# Changing a nanobody against a Caballeronia DUF1488 family protein

The target was a DUF1488 family protein from Caballeronia: MHARISNPALKAPLPEPQVSADQRTLTFVLPWRGESVTCVVARTALETYFWLAPNADNDRTLTVFRNGFDRIHAVAARKLLARPSKHLELDAVDFAKG

The starting nanobody (VHH), numbered sequentially along its chain, was: QVQLVESGGGLVQAGGSLRLSCAASGRTSSIKVMGWFRQAPGKERDIVAAIDVGDGTGYYADSVKGRFTISRDNAKNTVYLQMNSLKPEDTAVYYCNAGSIPTRLAEDYDSWGQGTQVTVSS

Predicted complex (target, then binder):
């Protein structure tokens, strides 16, 4: 057993991302300016811009989301700067211009 | 910090084949995806194919699926695009690119080569 070095600003872990029961969306929580924003990203965005196969299962969807998170975060941040909210939807059109 | 050098372009008859190569050098440890975009005259750059450097998964635009194959050699810093059954609409400058996020968006590819011309005559 070895000690783990902790970040001085350690916070509780965020909830894990979850694919919806109908597989049309993925929900994740984004910490933003001291708040938690509930974000929903459409499967069609992941298919169109992040190479998700149309018939991919939930594990593959989560992998694609995690690999693309830096871009997803940037798009979410841009939208939140323009219009602050506690709930954010990210659709394919939000990624079209990058 | 990353240099990409393409080779293998040229003039080919419709139905023919070409193999493009792209060698990466420099600080390549941050590369997680390599791929190819192309740009025909008067058109925007369009994604062609990409390959995940870690697991070797290939991704293809619908327009080239079944005709083009992206691959990586054992050295891990060179990718190839095998282009078969070439059509005049494949005529474009082909750019090798590299990045850290496997998307279809050009801005997610931080490194780009100078391009190699592929011309497919009828």
């Amino acid at each position: 057993m070895h000690a783990r070095i902790s970040n001085p600003a350690l916070k509780a872990p965020l909830p894990e991302p979850q694919v919806s029961a109908d597989q049309r969306t993925l929900t994740f929580v984004l910490p933003w300016r001291g708040e938690s924003v509930t974000c929903v990203v459409a499967r069609t965005a992941l298919e169109t811009y992040f190479w998700l196969a149309p018939n991919a299962d939930n594990d593959r969807t989560l992998t694609v989301f995690r690999n693309g998170f830096d871009r997803i975060h940037a798009v979410a941040a841009r939208k939140l700067l323009a219009r602050p909210s506690k709930h954010l939807e990210l659709d394919a059109v939000d990624f079209a211009k990058g | 910090q990353v240099q990409l050098v393409e080779s293998g372009g040229g003039l080919v008859q419709a139905g023919g084949s070409l193999r493009l190569s792209c060698a990466a050098s420099g600080r390549t440890s941050s590369i997680k995806v390599m791929g190819w975009f192309r740009q025909a005259p008067g058109k925007e750059r369009d994604i062609v194919a990409a390959i995940d450097v870690g697991d070797g998964t290939g991704y293809y635009a619908d327009s080239v699926k079944g005709r083009f194959t992206i691959s990586r050699d054992n050295a891990k810093n060179t990718v190839y695009l095998q282009m078969n059954s070439l059509k005049p609409e494949d005529t474009a400058v082909y750019y090798c690119n590299a990045g850290s996020i496997p998307t279809r968006l050009a801005e997610d590819y931080d490194s780009w080569g100078q391009g190699t011309q592929v011309t497919v005559s009828s």

All structures and rankings here were predictions about the interface, and none was checked by experiment.

## CDR3 and position 59 of CDR2

The first candidate, E107W in the binder's CDR3, ranked lower than its parent, the starting design. An acidic side chain became a large aromatic one, but neither version could be placed reliably on the target, so no contact explained the drop.

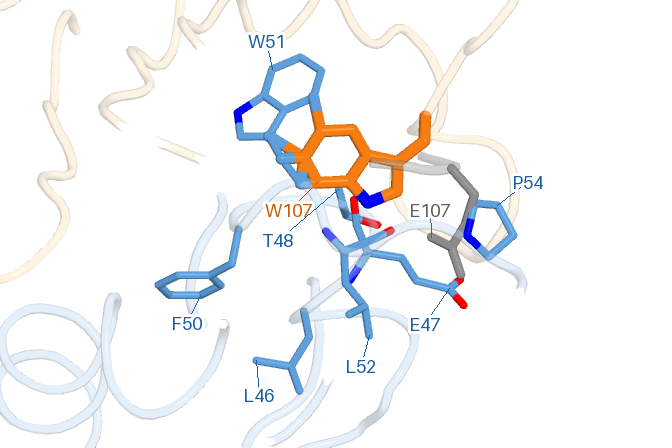
E107W near target E47, F50 and W51, with the old binder overlaid on the new pose (old side chain gray, new one orange, target residues blue). Throughout, dashed lines are the polar contacts of just the one model drawn; some don't hold up in repeat predictions, and the text doesn't count them.

L105R, also in CDR3, underperformed in silico. It put a positive charge where a hydrophobic side chain had been, and the binding pose remained uncertain.

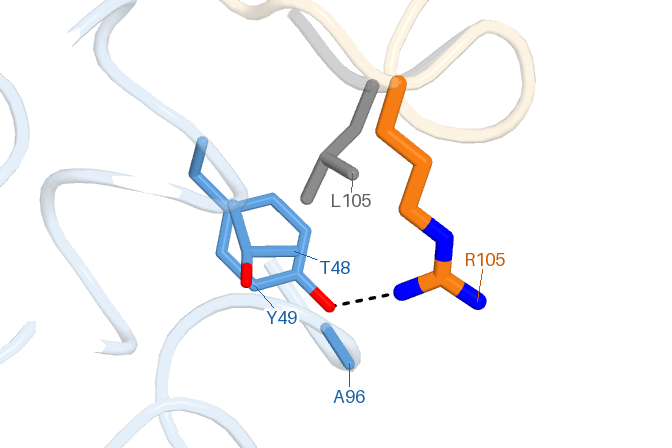
L105R beside target T48, Y49 and A96, with the old binder overlaid on the new pose.

Combining Y59G in CDR2 with P102W and D108E in CDR3 gave a lower rank. This removed one aromatic ring, added another and lengthened an acid. Without a dependable pose, the effects could not be traced.

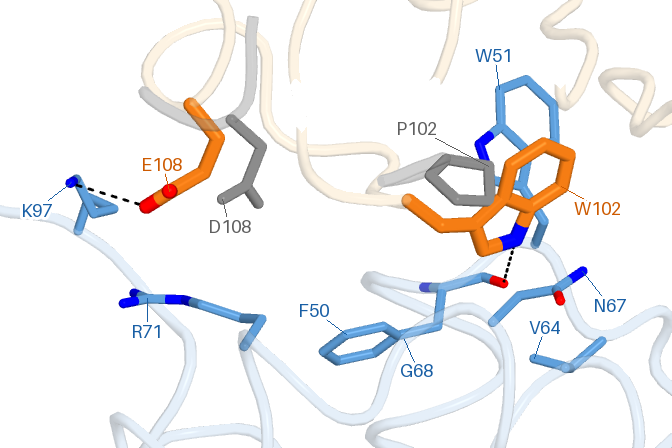
P102W and D108E with target F50, W51, N67 and R71.

Y59L, I101F and E107R together ranked below the parent. CDR2 lost an aromatic ring, while CDR3 gained one and had a charge reversed. The model again offered no trustworthy contacts.

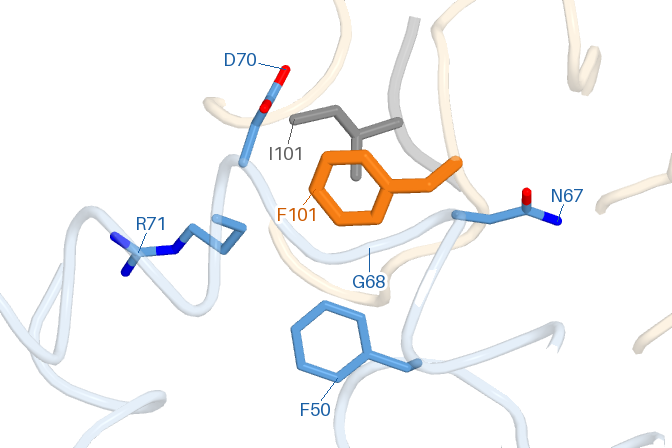
I101F among target F50, N67, G68, D70 and R71.

The candidate with Y59V, E107P and D108N also underperformed. It removed two neighbouring negative charges from CDR3, constrained the backbone with proline and shrank position 59, leaving the placement on the target unresolved.

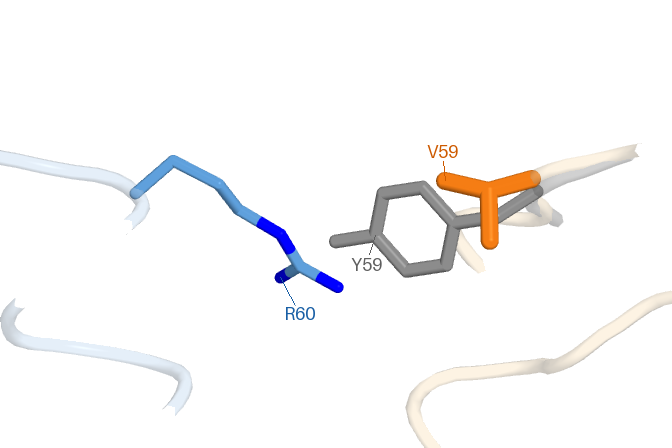
Y59V near target R60, with the old binder overlaid on the new pose.

Y59S, T103N and D108H ranked lower as well. These polar replacements produced no convincing complex to interpret, and the starting design remained the parent.

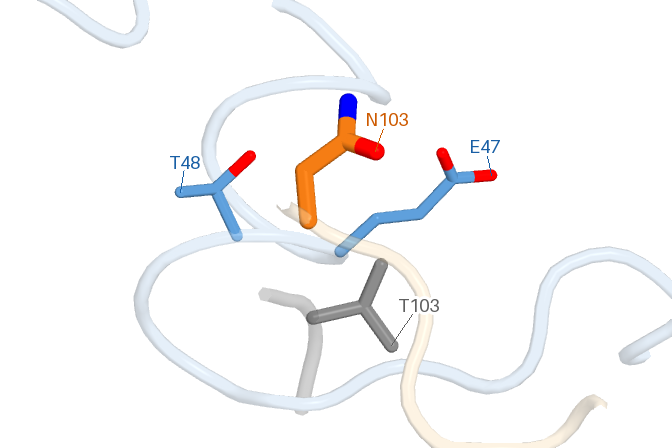
T103N near target E47 and T48, with the old binder overlaid on the new pose.

## The middle of CDR3 and nearby CDR2 positions

P102I ranked far higher than the parent. The nanobody now had a well-defined predicted pose, with I102 resting against target N67. Proline restricts the backbone and has no amide hydrogen, whereas isoleucine restores that hydrogen and offers a branched hydrophobic side chain. The gain may therefore have come from letting CDR3 take a suitable shape as much as from the new contact. This candidate became the parent.

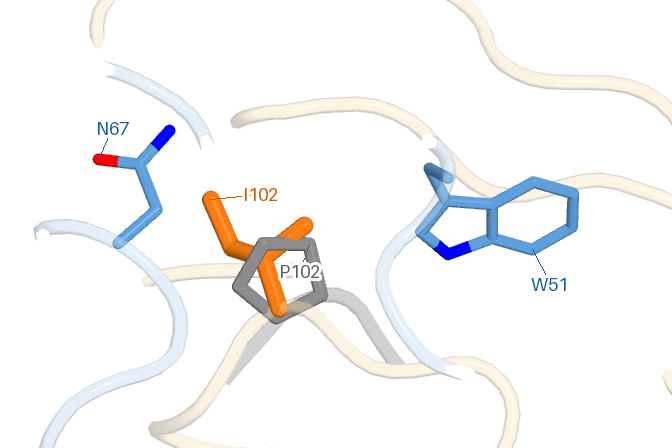
P102I with target W51 and N67.

T57D, I102A and T103I ranked far below that new parent, and the pose became uncertain. In the parent, binder T103 lay against target F50 and R71 and made a backbone hydrogen bond to W51, while T57 in CDR2 only grazed target R60. Alanine probably gave up some of I102's packing against target N67, and isoleucine may have crowded the space at 103, but the changes could not be judged separately.

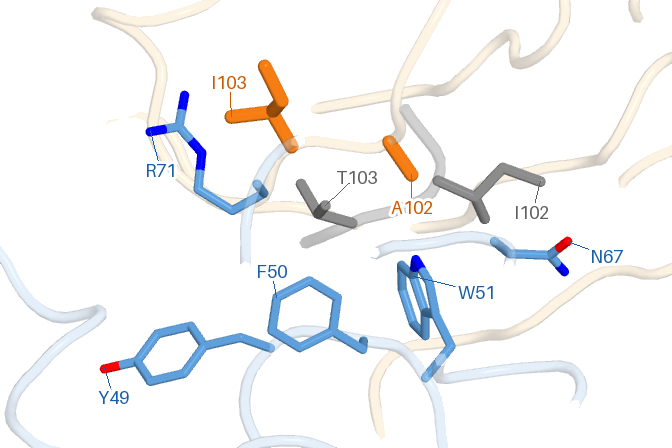
T103I and I102A, overlaid on the parent's pose, with target F50, W51, N67 and R71.

A candidate carrying D52W, L105I and D108T underperformed by a wide margin. Binder L105 had nestled against target Y49 and R71, D108 had formed a salt bridge with R71, and D52 in CDR2 had just reached target N67. No reliable pose survived. Threonine cannot supply the bridge's negative charge, which was one plausible cause alongside the altered branching at 105 and the added bulk at 52.

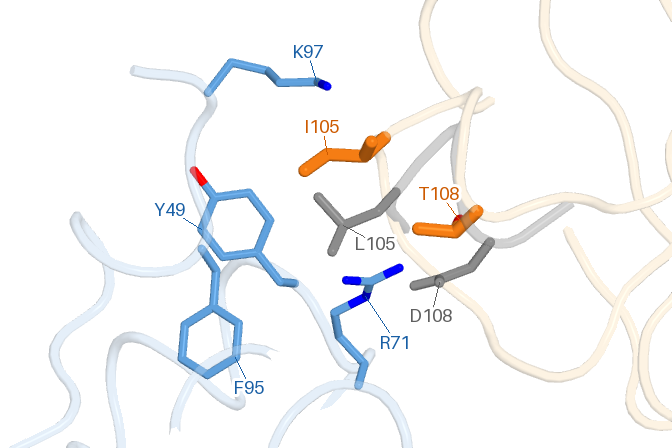
L105I and D108T, overlaid on the parent's pose, with target Y49, R71 and F95.

With T103A, E107M and Y109H, the rank was again far lower. Binder T103 and E107 had both leaned on target R71, while Y109 had made only marginal contact with target W51. The candidate could not be docked with confidence. Alanine may have left too little side chain against target F50, and methionine removed a negative charge from beside the arginine.

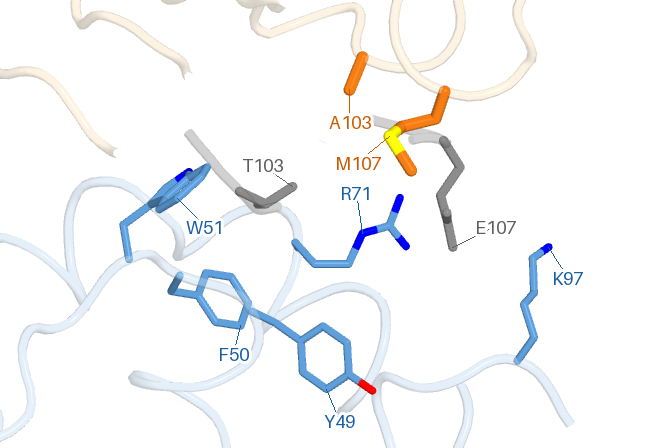
T103A and E107M, overlaid on the parent's pose, with target F50, W51 and R71.

D52G, I101K and D108P underperformed badly in silico and left no clear binding mode. Binder I101 had fitted against target G68, D70 and R71. Lysine there would bring positive charge close to R71 just as proline removed the D108 salt bridge, so the loop probably became a poorer electrostatic match. The new glycine and proline could also have altered loop shape.

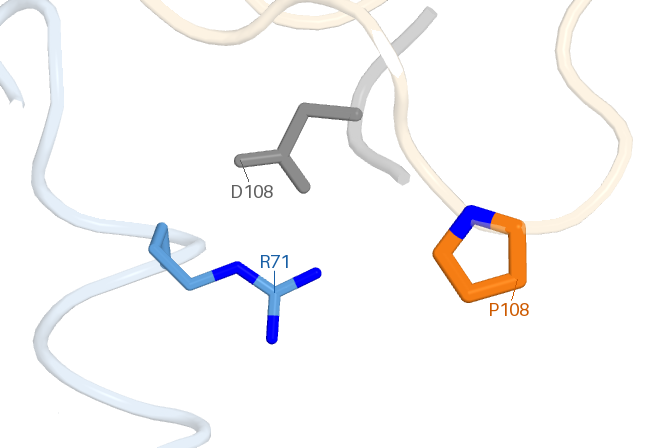
D108P, overlaid on the parent's pose, with target R71.

Next came I101D, I102L and R104I, which ranked far lower. Binder R104 had lain against target Y49 and W51, hydrogen bonded to the backbone of T48 and paired its own backbone with that of Y49. Isoleucine has neither arginine's reach nor its side-chain donors, and aspartate at 101 would sit near the like charge of target D70. Either could have contributed, as could the different shape of leucine at 102, but the new pose was too doubtful to tell.

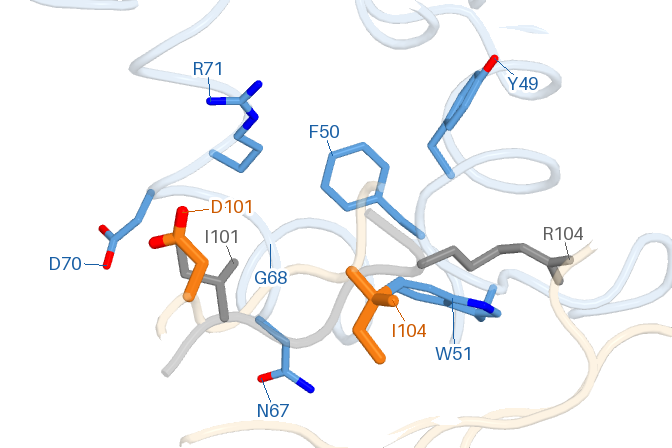
R104I and I101D with target Y49, W51, G68, D70 and R71.

## Position 57 and CDR3, facing target R60, F50 and R71

T57R, S100T and T103S outperformed the parent in silico. Where binder T57 had hardly reached target R60, R57 packed against it, despite bringing two positive charges together. S103 kept the contact with target F50 and the backbone hydrogen bond to W51 but no longer leaned on R71. Position 100 in CDR3 had no consistent target contact before or after. Arginines can stack their flat ends, so added packing at 57 was a reasonable explanation, though no candidate isolated it. All three changes were carried forward.

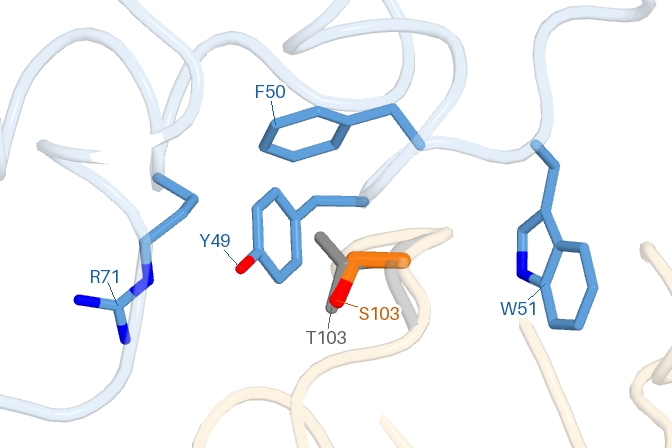
T103S with target Y49, F50, W51 and R71.

Against this parent, R57K, S103Y and R104N ranked far lower, with no settled pose. Tyrosine was probably too large for the spot that serine had occupied beside target F50, and asparagine too short to lie along target Y49 and W51 as R104 had. Lysine preserved the charge at 57 but lacked arginine's flat end for packing against target R60.

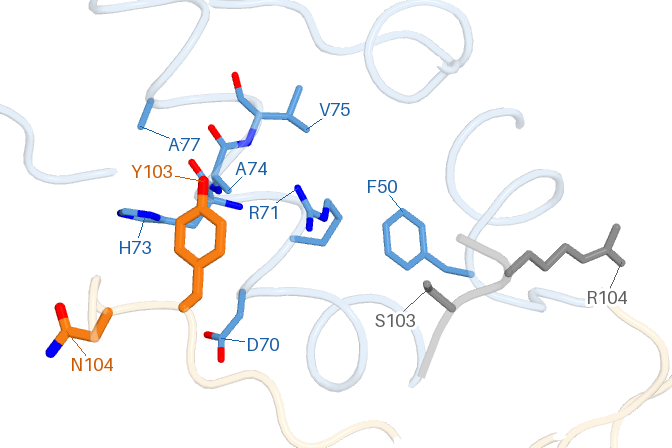
S103Y and R104N, overlaid on the parent's pose, with target F50, D70, R71 and A74.

R57W, Y59F and I102L underperformed heavily. Binder Y59 had rested against target W51 and hydrogen bonded to R60, and phenylalanine lacks the hydroxyl for such a bond. Leucine moved the branch point of the side chain facing target N67, while tryptophan put a bulky ring system next to R60. Two of these changes looked conservative, yet the combination gave no credible pose.

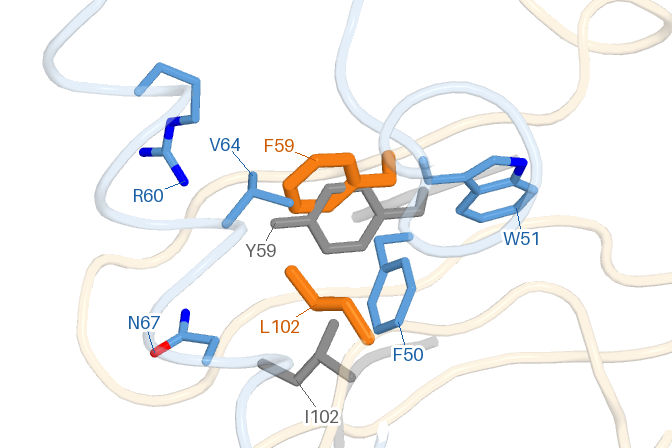
Y59F and I102L with target W51, R60, V64 and N67.

The rank was also far lower for R57T, E107D and D108P, and the placement became unreliable. Binder D108 had both packed against target R71 and formed a salt bridge with it, whereas E107 only brushed it in this parent. A shorter acid at 107 seemed unlikely to replace the bridge removed by proline. Returning to threonine at 57 probably also gave up the packing against target R60.

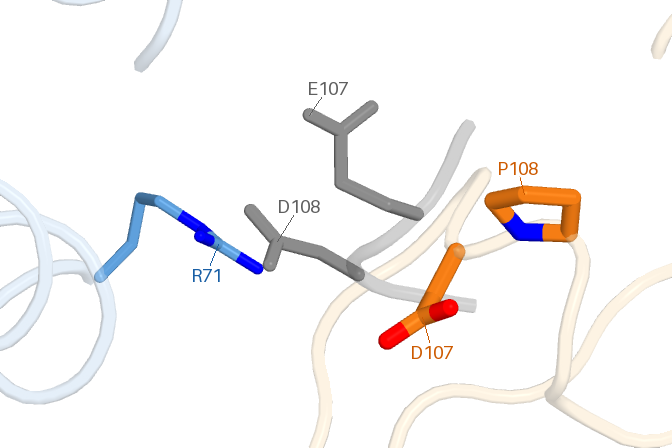
D108P and E107D, overlaid on the parent's pose, with target R71.

R57Y, S103T and A106E ranked higher than the parent. Y57 kept the packing against target R60 without the like charge, and aromatic rings are generally good partners for arginine. T103 regained contact with target R71 while keeping F50 and the backbone hydrogen bond to W51. Position 106 in CDR3 made no lasting contact as either alanine or glutamate.

Elsewhere, binder I102 gained a backbone-to-backbone hydrogen bond with target N67. Relief of charge repulsion and a better-seated CDR3 were both plausible contributors, but their shares could not be separated. This candidate became the parent.

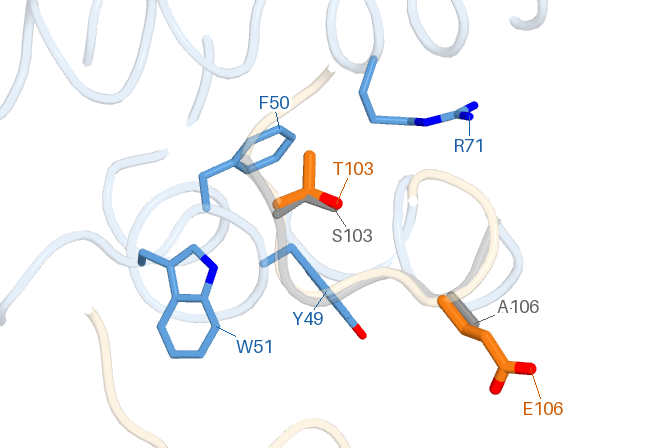
S103T and A106E with target Y49, F50, W51 and R71.

## CDR2 and position 104 around target W51

A50V, Y59L and R104Y ranked far below the parent. All three original binder residues, A50 and Y59 in CDR2 and R104 in CDR3, had packed around target W51, and the candidate had no dependable pose. Valine may have crowded that tryptophan. Leucine could not reproduce Y59's hydrogen bond to target R60, and tyrosine was unlikely to match R104's bond to the backbone of target T48.

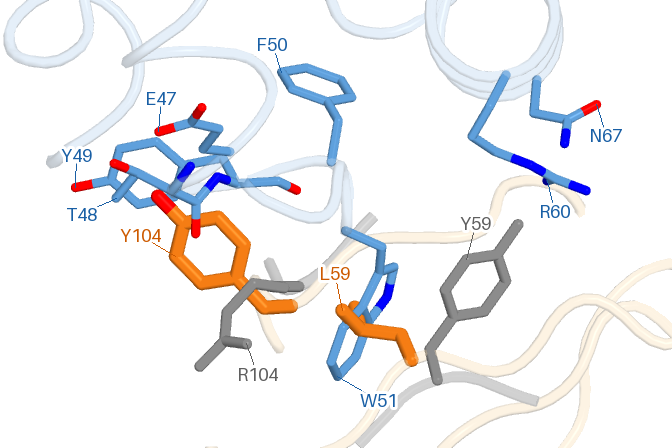
R104Y and Y59L, overlaid on the parent's pose, with target T48, Y49, W51 and R60.

D52S, Y59F and R104Y likewise underperformed by a large margin, again without a well-defined complex. Binder D52 had only skimmed target N67, so the likelier costs were the hydrogen bonds from Y59 to target R60 and from R104 to target T48. Aromatic rings at 59 and 104 were not enough in this combination, although a role for D52 in shaping CDR2 could not be excluded.

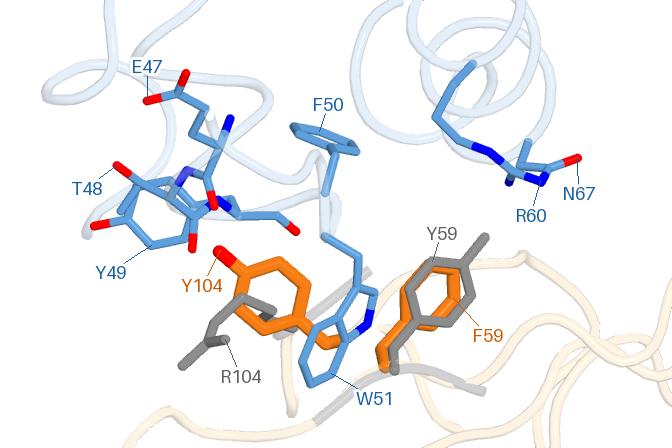
R104Y and Y59F, overlaid on the parent's pose, with target T48, Y49, W51 and R60.

## The interface as a whole

The best design was the candidate made with R57Y, S103T and A106E: QVQLVESGGGLVQAGGSLRLSCAASGRTSSIKVMGWFRQAPGKERDIVAAIDVGDGYGYYADSVKGRFTISRDNAKNTVYLQMNSLKPEDTAVYYCNAGTIITRLEEDYDSWGQGTQVTVSS

It differed from the start by T57Y, S100T, P102I and A106E, ranked far higher, and had a confidently predicted interface.

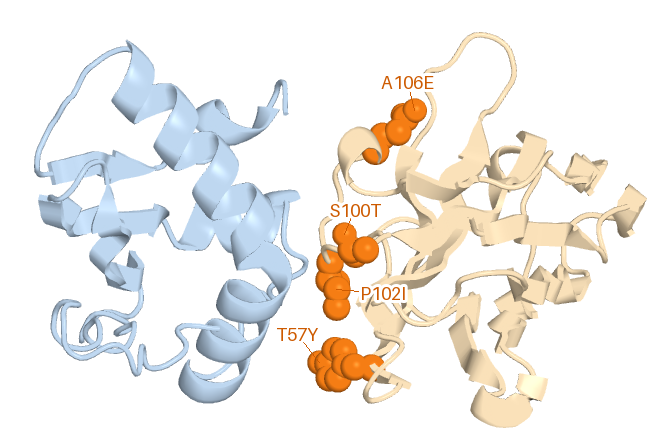
The whole final complex, with the target pale blue, the binder pale orange and side chains that differ from the start as orange spheres.

The predictions favored a CDR3 that combined hydrophobic packing with backbone hydrogen bonds. Isoleucine at binder position 102, against target N67, had the clearest support, since it was the only improvement made by a single change. Candidates with alanine, leucine or tryptophan there ranked lower, always in company with other changes. Around it, the favored arrangement had I101 against target G68, D70 and R71, a small threonine or serine at 103 beside target F50, R104 along target Y49 and W51, and L105 against target Y49 and R71. The acids E107 and D108 both formed salt bridges with R71 in the final model.

Outside CDR3, the predictions favored surrounding target W51 with framework I47, a small A50 and Y59, whose hydroxyl could also bond to target R60. Tyrosine at 57 offered R60 an uncharged surface to pack against. T100 and E106 came along with higher-ranking candidates but had no steady contacts, so their value remained unclear.

The predictions disfavored proline at 102, charge at 101, bulk at 103, loss of the acids facing target R71, and replacement of binder Y59 or R104. Most of those warnings came from combined changes, so they apply more firmly to the overall pattern than to any one substitution.